# Reading a nanobody interface on a NUDIX hydrolase

One leucine on a strand of the target offers a binder two kinds of grip: a hydrophobic side chain to lean against and a backbone to hydrogen-bond with. The target is a NUDIX hydrolase superfamily protein from Bacillota, and the binder is a nanobody.

Target sequence: MIEIIKNKNNLSELEINNIVTRVKALIINSNNQILLGHSYCEYQFPGGHVENNEEFADALKRELKEETGLTYNVDNITPFVLLKRYYKEYPTKNENTKIIIYYYIIKSDEIPNLSNTNLTDEEKDGNFKLRYVPLDIVEDVLKENIESCGDAQGIAEEMLEVLKIYFQNV

Starting nanobody: EVQLVESGGGLVQPGRSLTLSCAASGFTISYYLMGWYRQAPGKQRELVAAILGGGTNYADSVKGRFTISRDNAKNSIYLQMNSLRPEDTALYYCAASIYVTNDFEYWGQGTQVTVSS

Co-folded model of the target and the binder:
């Protein structure tokens, strides 16, 4: 498992008082296409927050069901990338936040079932959609998206970093 | 210009088979969710079958009888319809979308299938 650390303000672990954990998946079909979410002009890997006292595999299964309408097999799944991002005084002035993201690889040919999804209000407001993108063009798709829509949250650049690791190690 | 052109419809007796074809132009079908829909008189349009990557999906009413397939070299999809029943009578449409969606972006003109003794 490869670690990525983003800590601009050099925060120590003792300075952290808010921890957010997320699980995300690179879902790849047998035609070498990757499933991406799209909303508010932004692509993202499917996934979301790990809730209190929730196992990572259960959180991944739940979030993917909510976004794709499918129940993926996550038994014995292990992450290939761990990302840690440190934010000073975020989301509030009294909080120093560590965001931890575990990235998983899932192989599946199942077609998402939108009648079985349970999208959040934010996803509905952003016109959340799913798209399969060929792996051989996905980096160009993300770079073009940065040029047309920006990348204020750094999500597209993060995805490009994770994809580079995927292409180097798979 | 994107076009989807269906063919292969016709009048057949119950229990017989038909193959529908849909030729696509203006885009490469291997990147798209491709589907067959049908609409009978007085009914809502319904999904019959879909194909994306190596995966397929079928309506329960046709599962085991109908098969969707794709030929990337001919930029075409097909619907093999076996054991046809009178309730399969409908106008059959080819549809395509770059997104996984129930609201497809591109539609063909349709080909009529009539199953009658």
């Amino acid at each position: 498992m490869i670690e990525i650390i983003k800590n601009k303000n050099n925060l120590s672990e003792l300075e952290i008082n808010n921890i957010v954990t997320r699980v995300k998946a690179l879902i790849i079909n047998s035609n070498n296409q990757i499933l991406l979410g799209h909303s508010y002009c932004e692509y993202q890997f499917p996934g979301g927050h790990v809730e209190n006292n929730e196992e990572f595999a259960d959180a991944l299964k739940r979030e993917l069901k909510e976004e794709t309408g499918l129940t993926y097999n996550v038994d014995n799944i292990t992450p290939f990338v761990l990302l840690k991002r440190y934010y000073k005084e975020y989301p509030t002035k009294n909080e120093n936040t560590k965001i931890i993201i575990y990235y998983y690889i899932i192989k599946s040919d199942e077609i998402p079932n939108l009648s079985n999804t349970n999208l959040t209000d934010e996803e509905k407001d952003g016109n959340f959609k799913l798209r399969y993108v060929p792996l051989d063009i996905v980096e160009d798709v993300l770079k073009e998206n940065i040029e047309s829509c920006g990348d204020a949250q750094g999500i597209a650049e993060e995805m490009l970093e994770v994809l580079k690791i995927y292409f180097q190690n798979v | 210009e994107v076009q989807l052109v269906e063919s292969g419809g016709g009048l057949v007796q119950p229990g017989r088979s038909l193959t529908l074809s849909c030729a696509a132009s203006g885009f490469t079908i291997s990147y798209y969710l491709m589907g067959w829909y049908r609409q009978a008189p007085g009914k809502q349009r319904e999904l019959v079958a879909a194909i994306l990557g190596g995966g397929t999906n079928y309506a329960d009413s046709v599962k085991g009888r109908f098969t969707i397939s794709r030929d990337n070299a001919k930029n075409s999809i097909y619907l093999q319809m076996n054991s046809l029943r009178p309730e399969d009578t409908a106008l059959y449409y080819c549809a395509a979308s770059i997104y996984v969606t129930n609201d497809f972006e591109y539609w063909g003109q349709g080909t009529q299938v009539t199953v009658s003794s």

All structures and outcomes here are computed predictions, untested by experiment. Numbering runs sequentially along each chain, without an antibody scheme.

The leucine is the target's L130, and its backbone pairs with V100 in the binder's CDR3 loop. Each round mutates the reference, meaning the best binder so far.

## CDR3 along the target's strand

The binder's Y99 rests against the target's K129, L130 and R131. What's the binding verdict on Y99->W? Favorable: binding is predicted to be stronger, and this becomes the reference. Tryptophan keeps those contacts and also reaches the target's H38 and Y43. Its larger double ring probably spans a surface that tyrosine only partly covers.

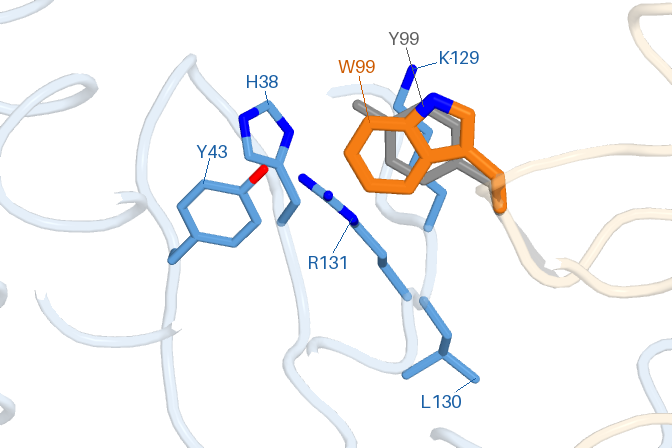
Y99->W, with the old side chain in gray, the new one in orange, and target residues H38, Y43, K129, L130 and R131 in blue. Throughout, dashed lines are the polar contacts of just the one model drawn; the text follows the consensus of the predictions, so the two can differ.

The binder's T101 only grazes the target's L114. Does binding go up, go down or stay flat with T101->I? Down, in the prediction, so threonine stays. Isoleucine meets the target's L114 and K129, and the binder's V100 gains contact with the target's Y132. These added contacts do not explain the decline.

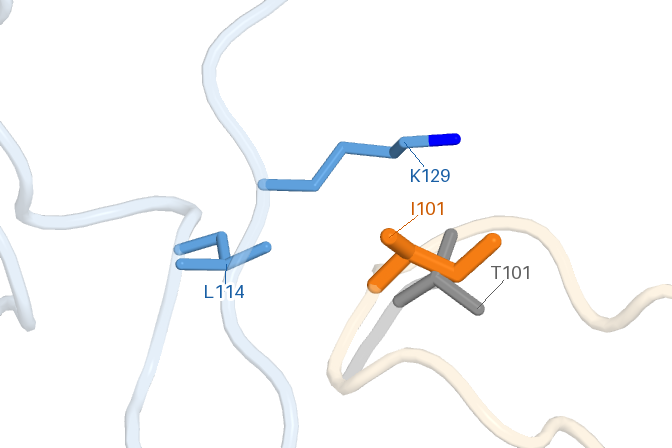
T101->I beside target residues L114 and K129.

In CDR1, the binder's Y31 lies against the target's P134, while W99 covers the patch around the target's H38 and Y43. Does Y31->N/W99->Y improve recognition of the target? No, predicted recognition worsens. Asparagine merely brushes the target's Q33 and P134, and tyrosine at 99 holds only K129 and R131. Both mutations remove aromatic surface, so either could be responsible.

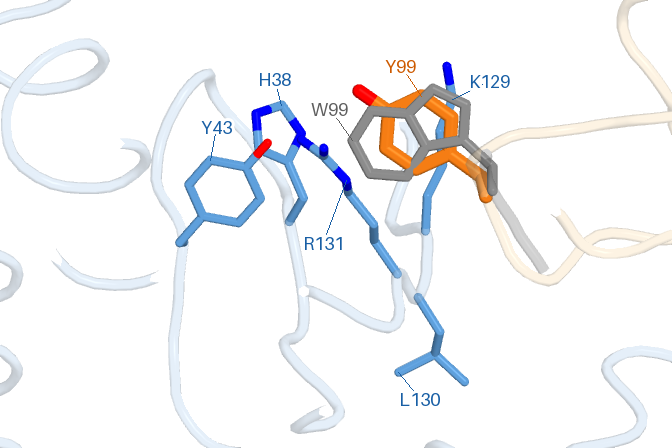
W99->Y among target residues H38, Y43, K129, L130 and R131.

The binder's L33, in CDR1, has no steady partner, while V100 touches the target's P112 and L130. Tighter or looser binding after L33->T/V100->I? Looser, as modelled. Isoleucine keeps the backbone bond and adds the target's R131 and Y132, but the binder's W99 loses L130, and threonine finds no lasting contact. The extra bulk may shift CDR3, though the two mutations cannot be separated.

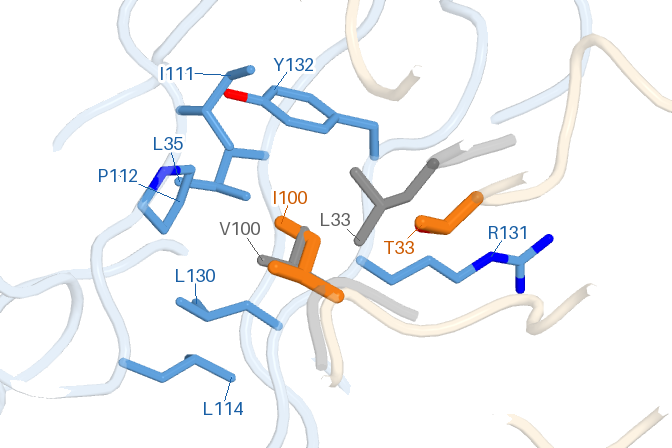
L33->T/V100->I with target residues including P112, L130, R131 and Y132.

## The target's loops and the neighboring strand

In CDR2, G54 skims the target's S30 and D109, and in CDR3, N102 skims its L114. What's the verdict on G54->A/N102->Y? Favorable: stronger binding is predicted, and both mutations join the reference.

Alanine settles against the target's D109. Tyrosine lies on its I111 and L114 and hydrogen-bonds to the backbone of P112. The binder's L33, V100 and T101 also gain contact with the target's I111, Y132 and L114, respectively. A ring with a polar tip plausibly suits this loop of hydrophobic side chains and accessible backbone, although alanine may share the credit.

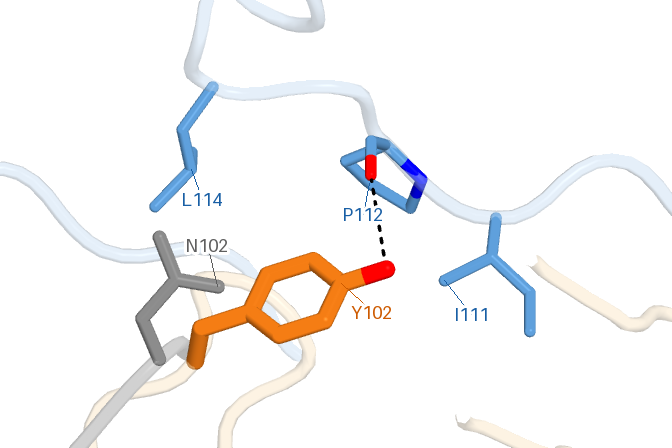
N102->Y beside target residues I111, P112 and L114.

The binder's I51, in CDR2, hardly reaches the target's I111, whereas W99 spans H38, Y43 and the strand from K129 to R131. Up, down or flat for I51->V/W99->L? Predicted binding goes far down. Valine remains peripheral, and leucine keeps only K129 and R131. The binder's D103 gains a salt bridge to K129, but T101 loses a hydrogen bond to the target's L130 backbone. Losing the broad ring is the likelier cause.

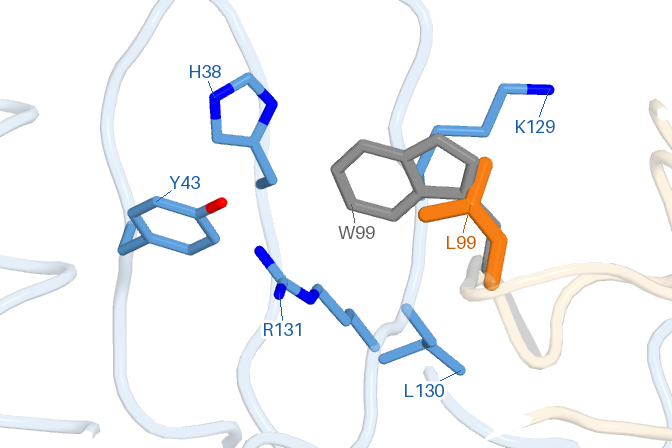
W99->L among target residues H38, Y43, K129, L130 and R131.

Next to W99 and its broad patch, the binder's V100 nestles among the target's P112, L130 and Y132. Does W99->S/V100->Y improve recognition? No, computed recognition is far worse. No reliable bound arrangement emerges, so there are no new contacts to read. Serine may leave a gap while tyrosine crowds the backbone pairing.

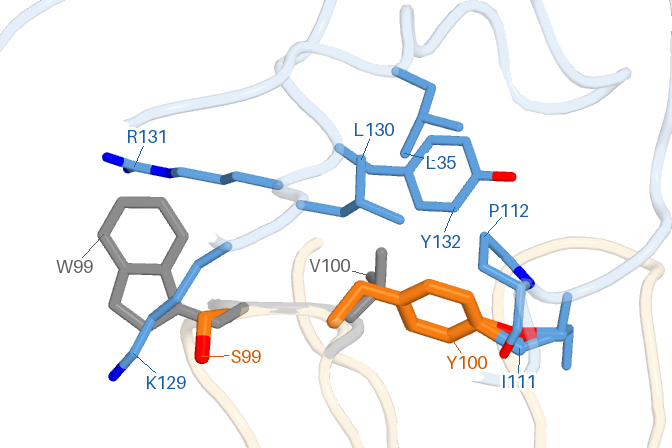
W99->S/V100->Y with target residues including P112, K129, L130, R131 and Y132.

The binder's Y31 leans on the target's P134, and G55, in CDR2, sits at the fringe of its D109 and I111. Tighter or looser after Y31->H/G55->R? Much looser, by prediction. Arginine forms a salt bridge with the target's E110 and touches I111, but histidine leaves P134 and only brushes Q33. The binder's A54 also loses D109. An exposed salt bridge competes with water and may not repay the lost packing.

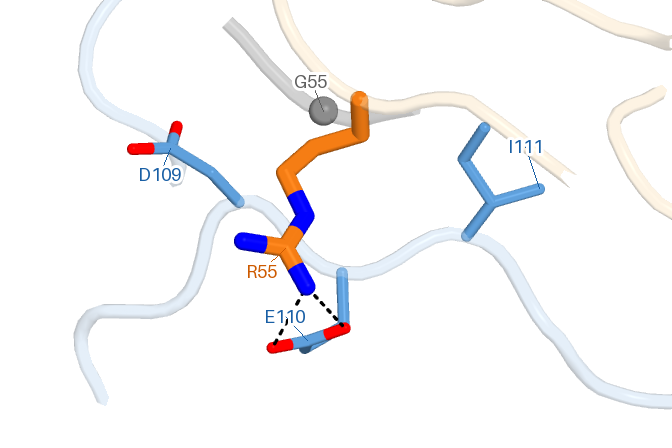
G55->R beside target residues D109, E110 and I111.

## The patch around the target's H38 and Y43

The binder's W99 still touches both of these target rings and the strand beside them. What's the verdict on W99->Y alone? Unfavorable: weaker binding is expected. Tyrosine keeps the target's K129, L130 and R131 but misses H38 and Y43, and the binder's T101 loses its bond to the L130 backbone. This mirrors the first round, suggesting that tryptophan's reach still matters after nearby changes.

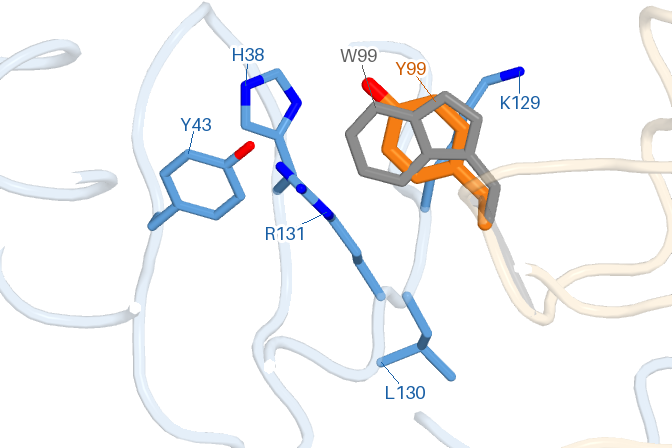
W99->Y with target residues H38, Y43, K129, L130 and R131.

The binder's Y31 covers the target's P134, and W99 extends from its K129 and R131 to H38 and Y43. Does Y31->H/W99->S send binding up or down, or leave it flat? Sharply down, in the prediction. The binder cannot be placed with confidence, perhaps because two aromatic supports shrink at once.

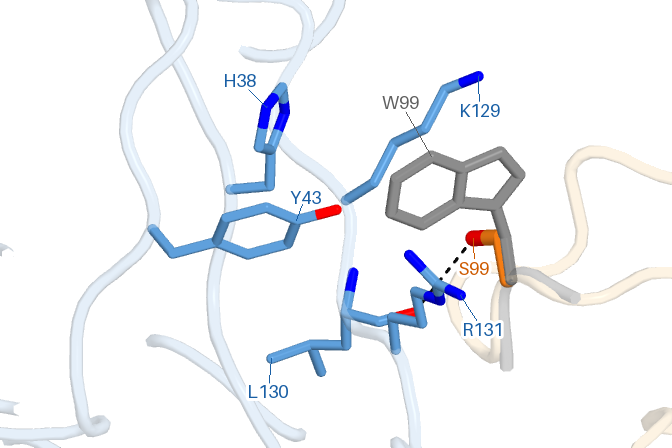
W99->S among target residues H38, Y43, K129, L130 and R131.

## CDR2 beside the target's D109 and I111

The binder's L52 contacts the target's I111 and Y132, and A54 contacts its D109. Does L52->M/A54->L improve recognition? Yes, predicted recognition improves, and this variant becomes the reference.

Both positions keep their partners, but their surroundings change. The binder's G55 gains a backbone-to-backbone hydrogen bond with the target's D109, and the binder's N57 meets I111 as L33 lets go of it. Flexible methionine and the larger leucine may together seat CDR2 better against this loop.

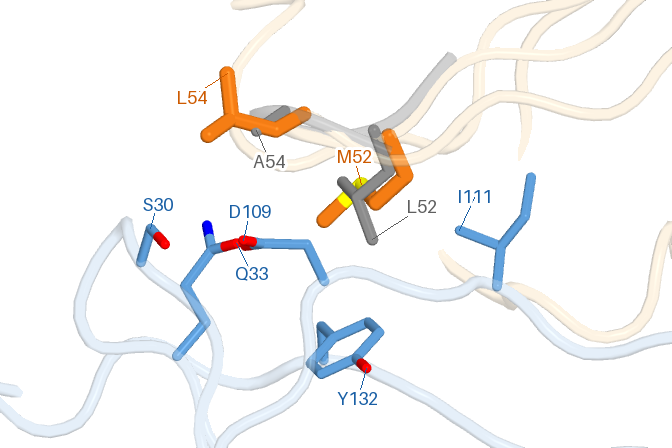
L52->M/A54->L with target residues S30, Q33, D109, I111 and Y132.

Now M52 lies on the target's I111 and Y132, and L54 on its D109. Tighter or looser after M52->I/L54->G? Looser, as computed. Isoleucine keeps the same partners, but glycine only skims the target's S30, N31 and D109. Although the binder's L33 regains I111, its G55, T101 and Y102 lose their hydrogen bonds to the target's backbone. A less supported CDR2 may unsettle CDR3 too.

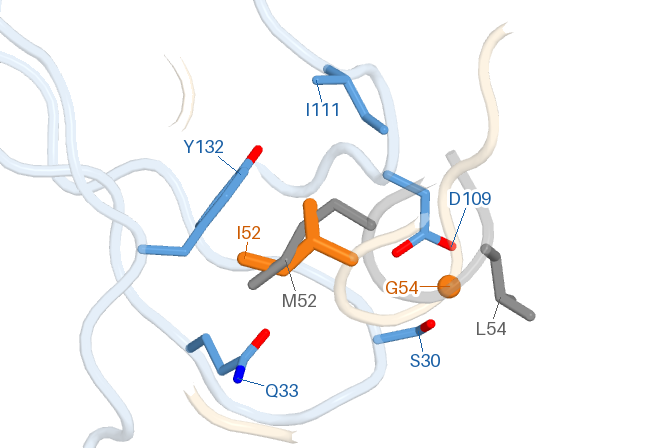
M52->I/L54->G with target residues S30, Q33, D109, I111 and Y132.

## Across the CDR3 surface

In this reference, W99 touches the target's H38, Y43, K129 and R131. The binder's T101 touches L114, K129 and L130 and bonds to the L130 backbone. What's the verdict on W99->M/T101->E? Strongly unfavorable: much weaker binding is predicted, with no dependable placement. Methionine lacks the flat ring, and glutamate's charged side chain cannot donate a hydrogen bond as threonine's can. Either loss might contribute.

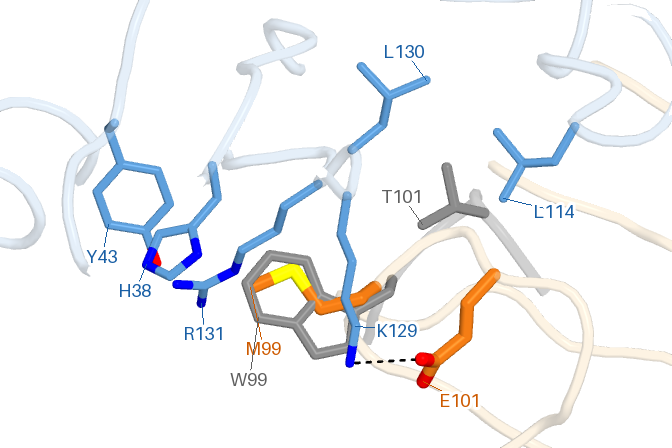
W99->M/T101->E with target residues H38, Y43, L114, K129, L130 and R131.

The binder's Y102 rests on the target's L114 and bonds to its P112 backbone, while W99 holds the H38 and Y43 patch. Up, down or flat for W99->Y/Y102->G? Modelled binding goes far down. Tyrosine at 99 reaches only K129, L130 and R131, and glycine scarcely meets L114. The binder's L54 and G55 lose D109, and N57 loses I111, though L33 regains it. The drop exceeds that of W99->Y in an earlier reference, suggesting that Y102 matters too.

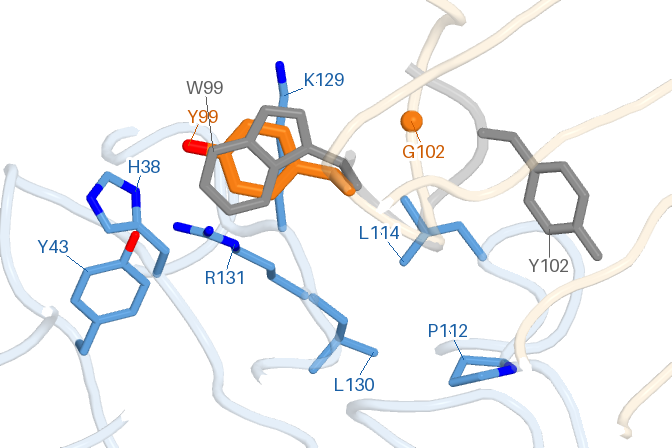
W99->Y/Y102->G with target residues including H38, Y43, P112 and L114.

The binder's W99 bridges the target's H38, Y43, K129 and R131. Does W99->F improve recognition? No, predicted recognition worsens. Phenylalanine touches H38, K129, L130 and R131 but misses Y43. Since tyrosine also falls short, ring size seems to matter more than the presence or absence of a hydroxyl.

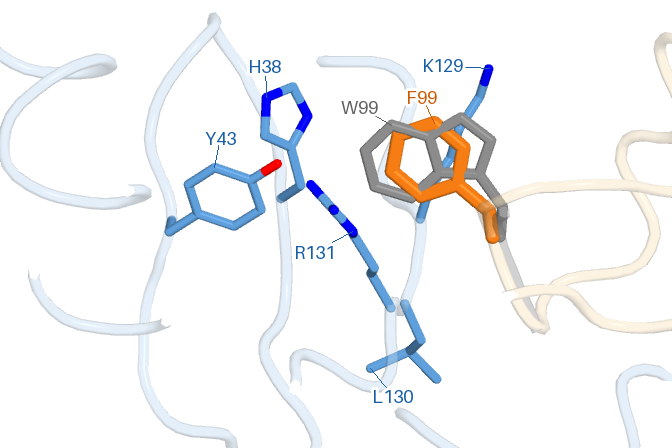
W99->F among target residues H38, Y43, K129, L130 and R131.

## Around the target's Y132

The binder's M52 sits against the target's I111 and Y132, and Y102 engages its P112 and L114. Tighter or looser after M52->K/Y102->M? Far looser, by prediction, and the bound geometry is uncertain. Lysine would bring a charge onto a hydrophobic surface, and methionine lacks tyrosine's ring and hydroxyl. Both are plausible costs.

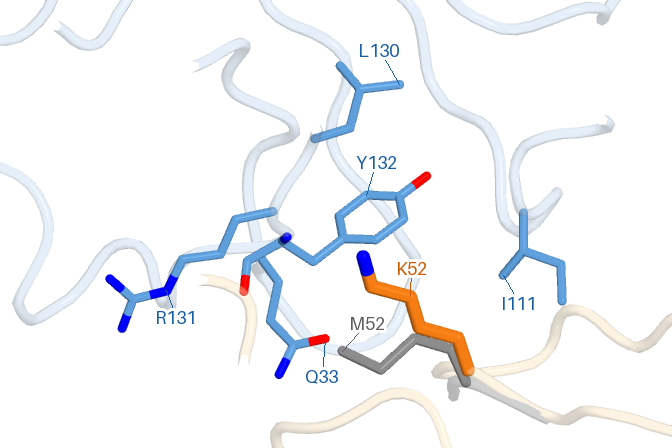
M52->K, laid onto the earlier design's pose, with target residues Q33, I111, L130, R131 and Y132.

In CDR2, G53 just brushes the target's N31, while the binder's V100 fits among P112, L130 and Y132. What's the verdict on G53->D/V100->W? Strongly unfavorable: far weaker binding is expected, and no trustworthy complex emerges. Tryptophan may be too large to allow the backbone pairing, or aspartate may strain CDR2.

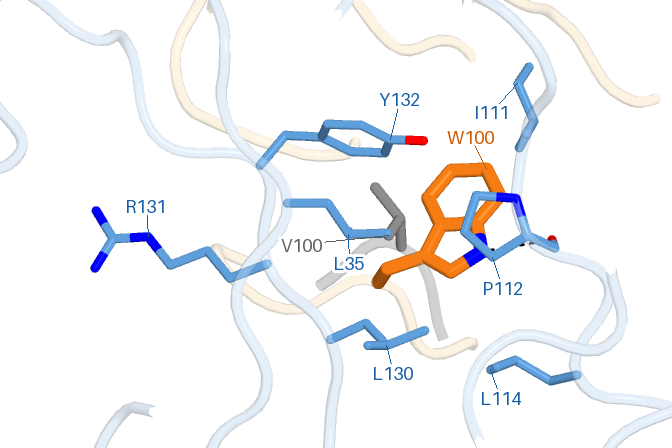
V100->W with target residues including L35, P112, L130 and Y132.

## The whole interface

The best design carries L52->M/A54->L from its most recent improvement, together with the earlier Y99->W and N102->Y. It is predicted to bind far better than the start.

Its sequence: EVQLVESGGGLVQPGRSLTLSCAASGFTISYYLMGWYRQAPGKQRELVAAIMGLGTNYADSVKGRFTISRDNAKNSIYLQMNSLRPEDTALYYCAASIWVTYDFEYWGQGTQVTVSS

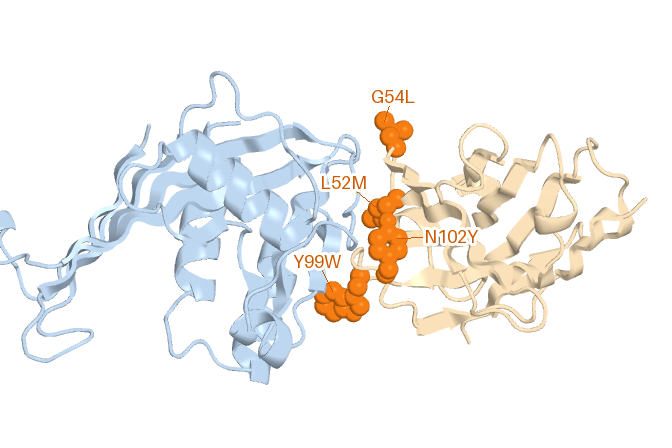
The whole complex, with the target in pale blue, the binder in pale orange and side chains that differ from the start as orange spheres.

What does this target want from a binder? In CDR3, the predictions most clearly favor tryptophan at 99, reaching the target's H38 and Y43 as well as K129 and R131. They also favor threonine over isoleucine at 101. Paired mutations give less direct support to a compact valine at 100, bonded backbone to backbone with the target's L130, and to tyrosine at 102, engaging its P112 and L114.

Elsewhere, again from paired mutations, the predictions favor methionine at 52 against the target's I111 and Y132, leucine at 54 against D109, glycine at 55 bonding to the D109 backbone, and tyrosine at 31 on P134. They disfavor smaller side chains at 99, and variants that add bulk at 100, strip the ring from 102 or put charge at 52, 53, 55 or 101. A new contact or salt bridge is not enough by itself, especially when existing packing or hydrogen bonds are lost.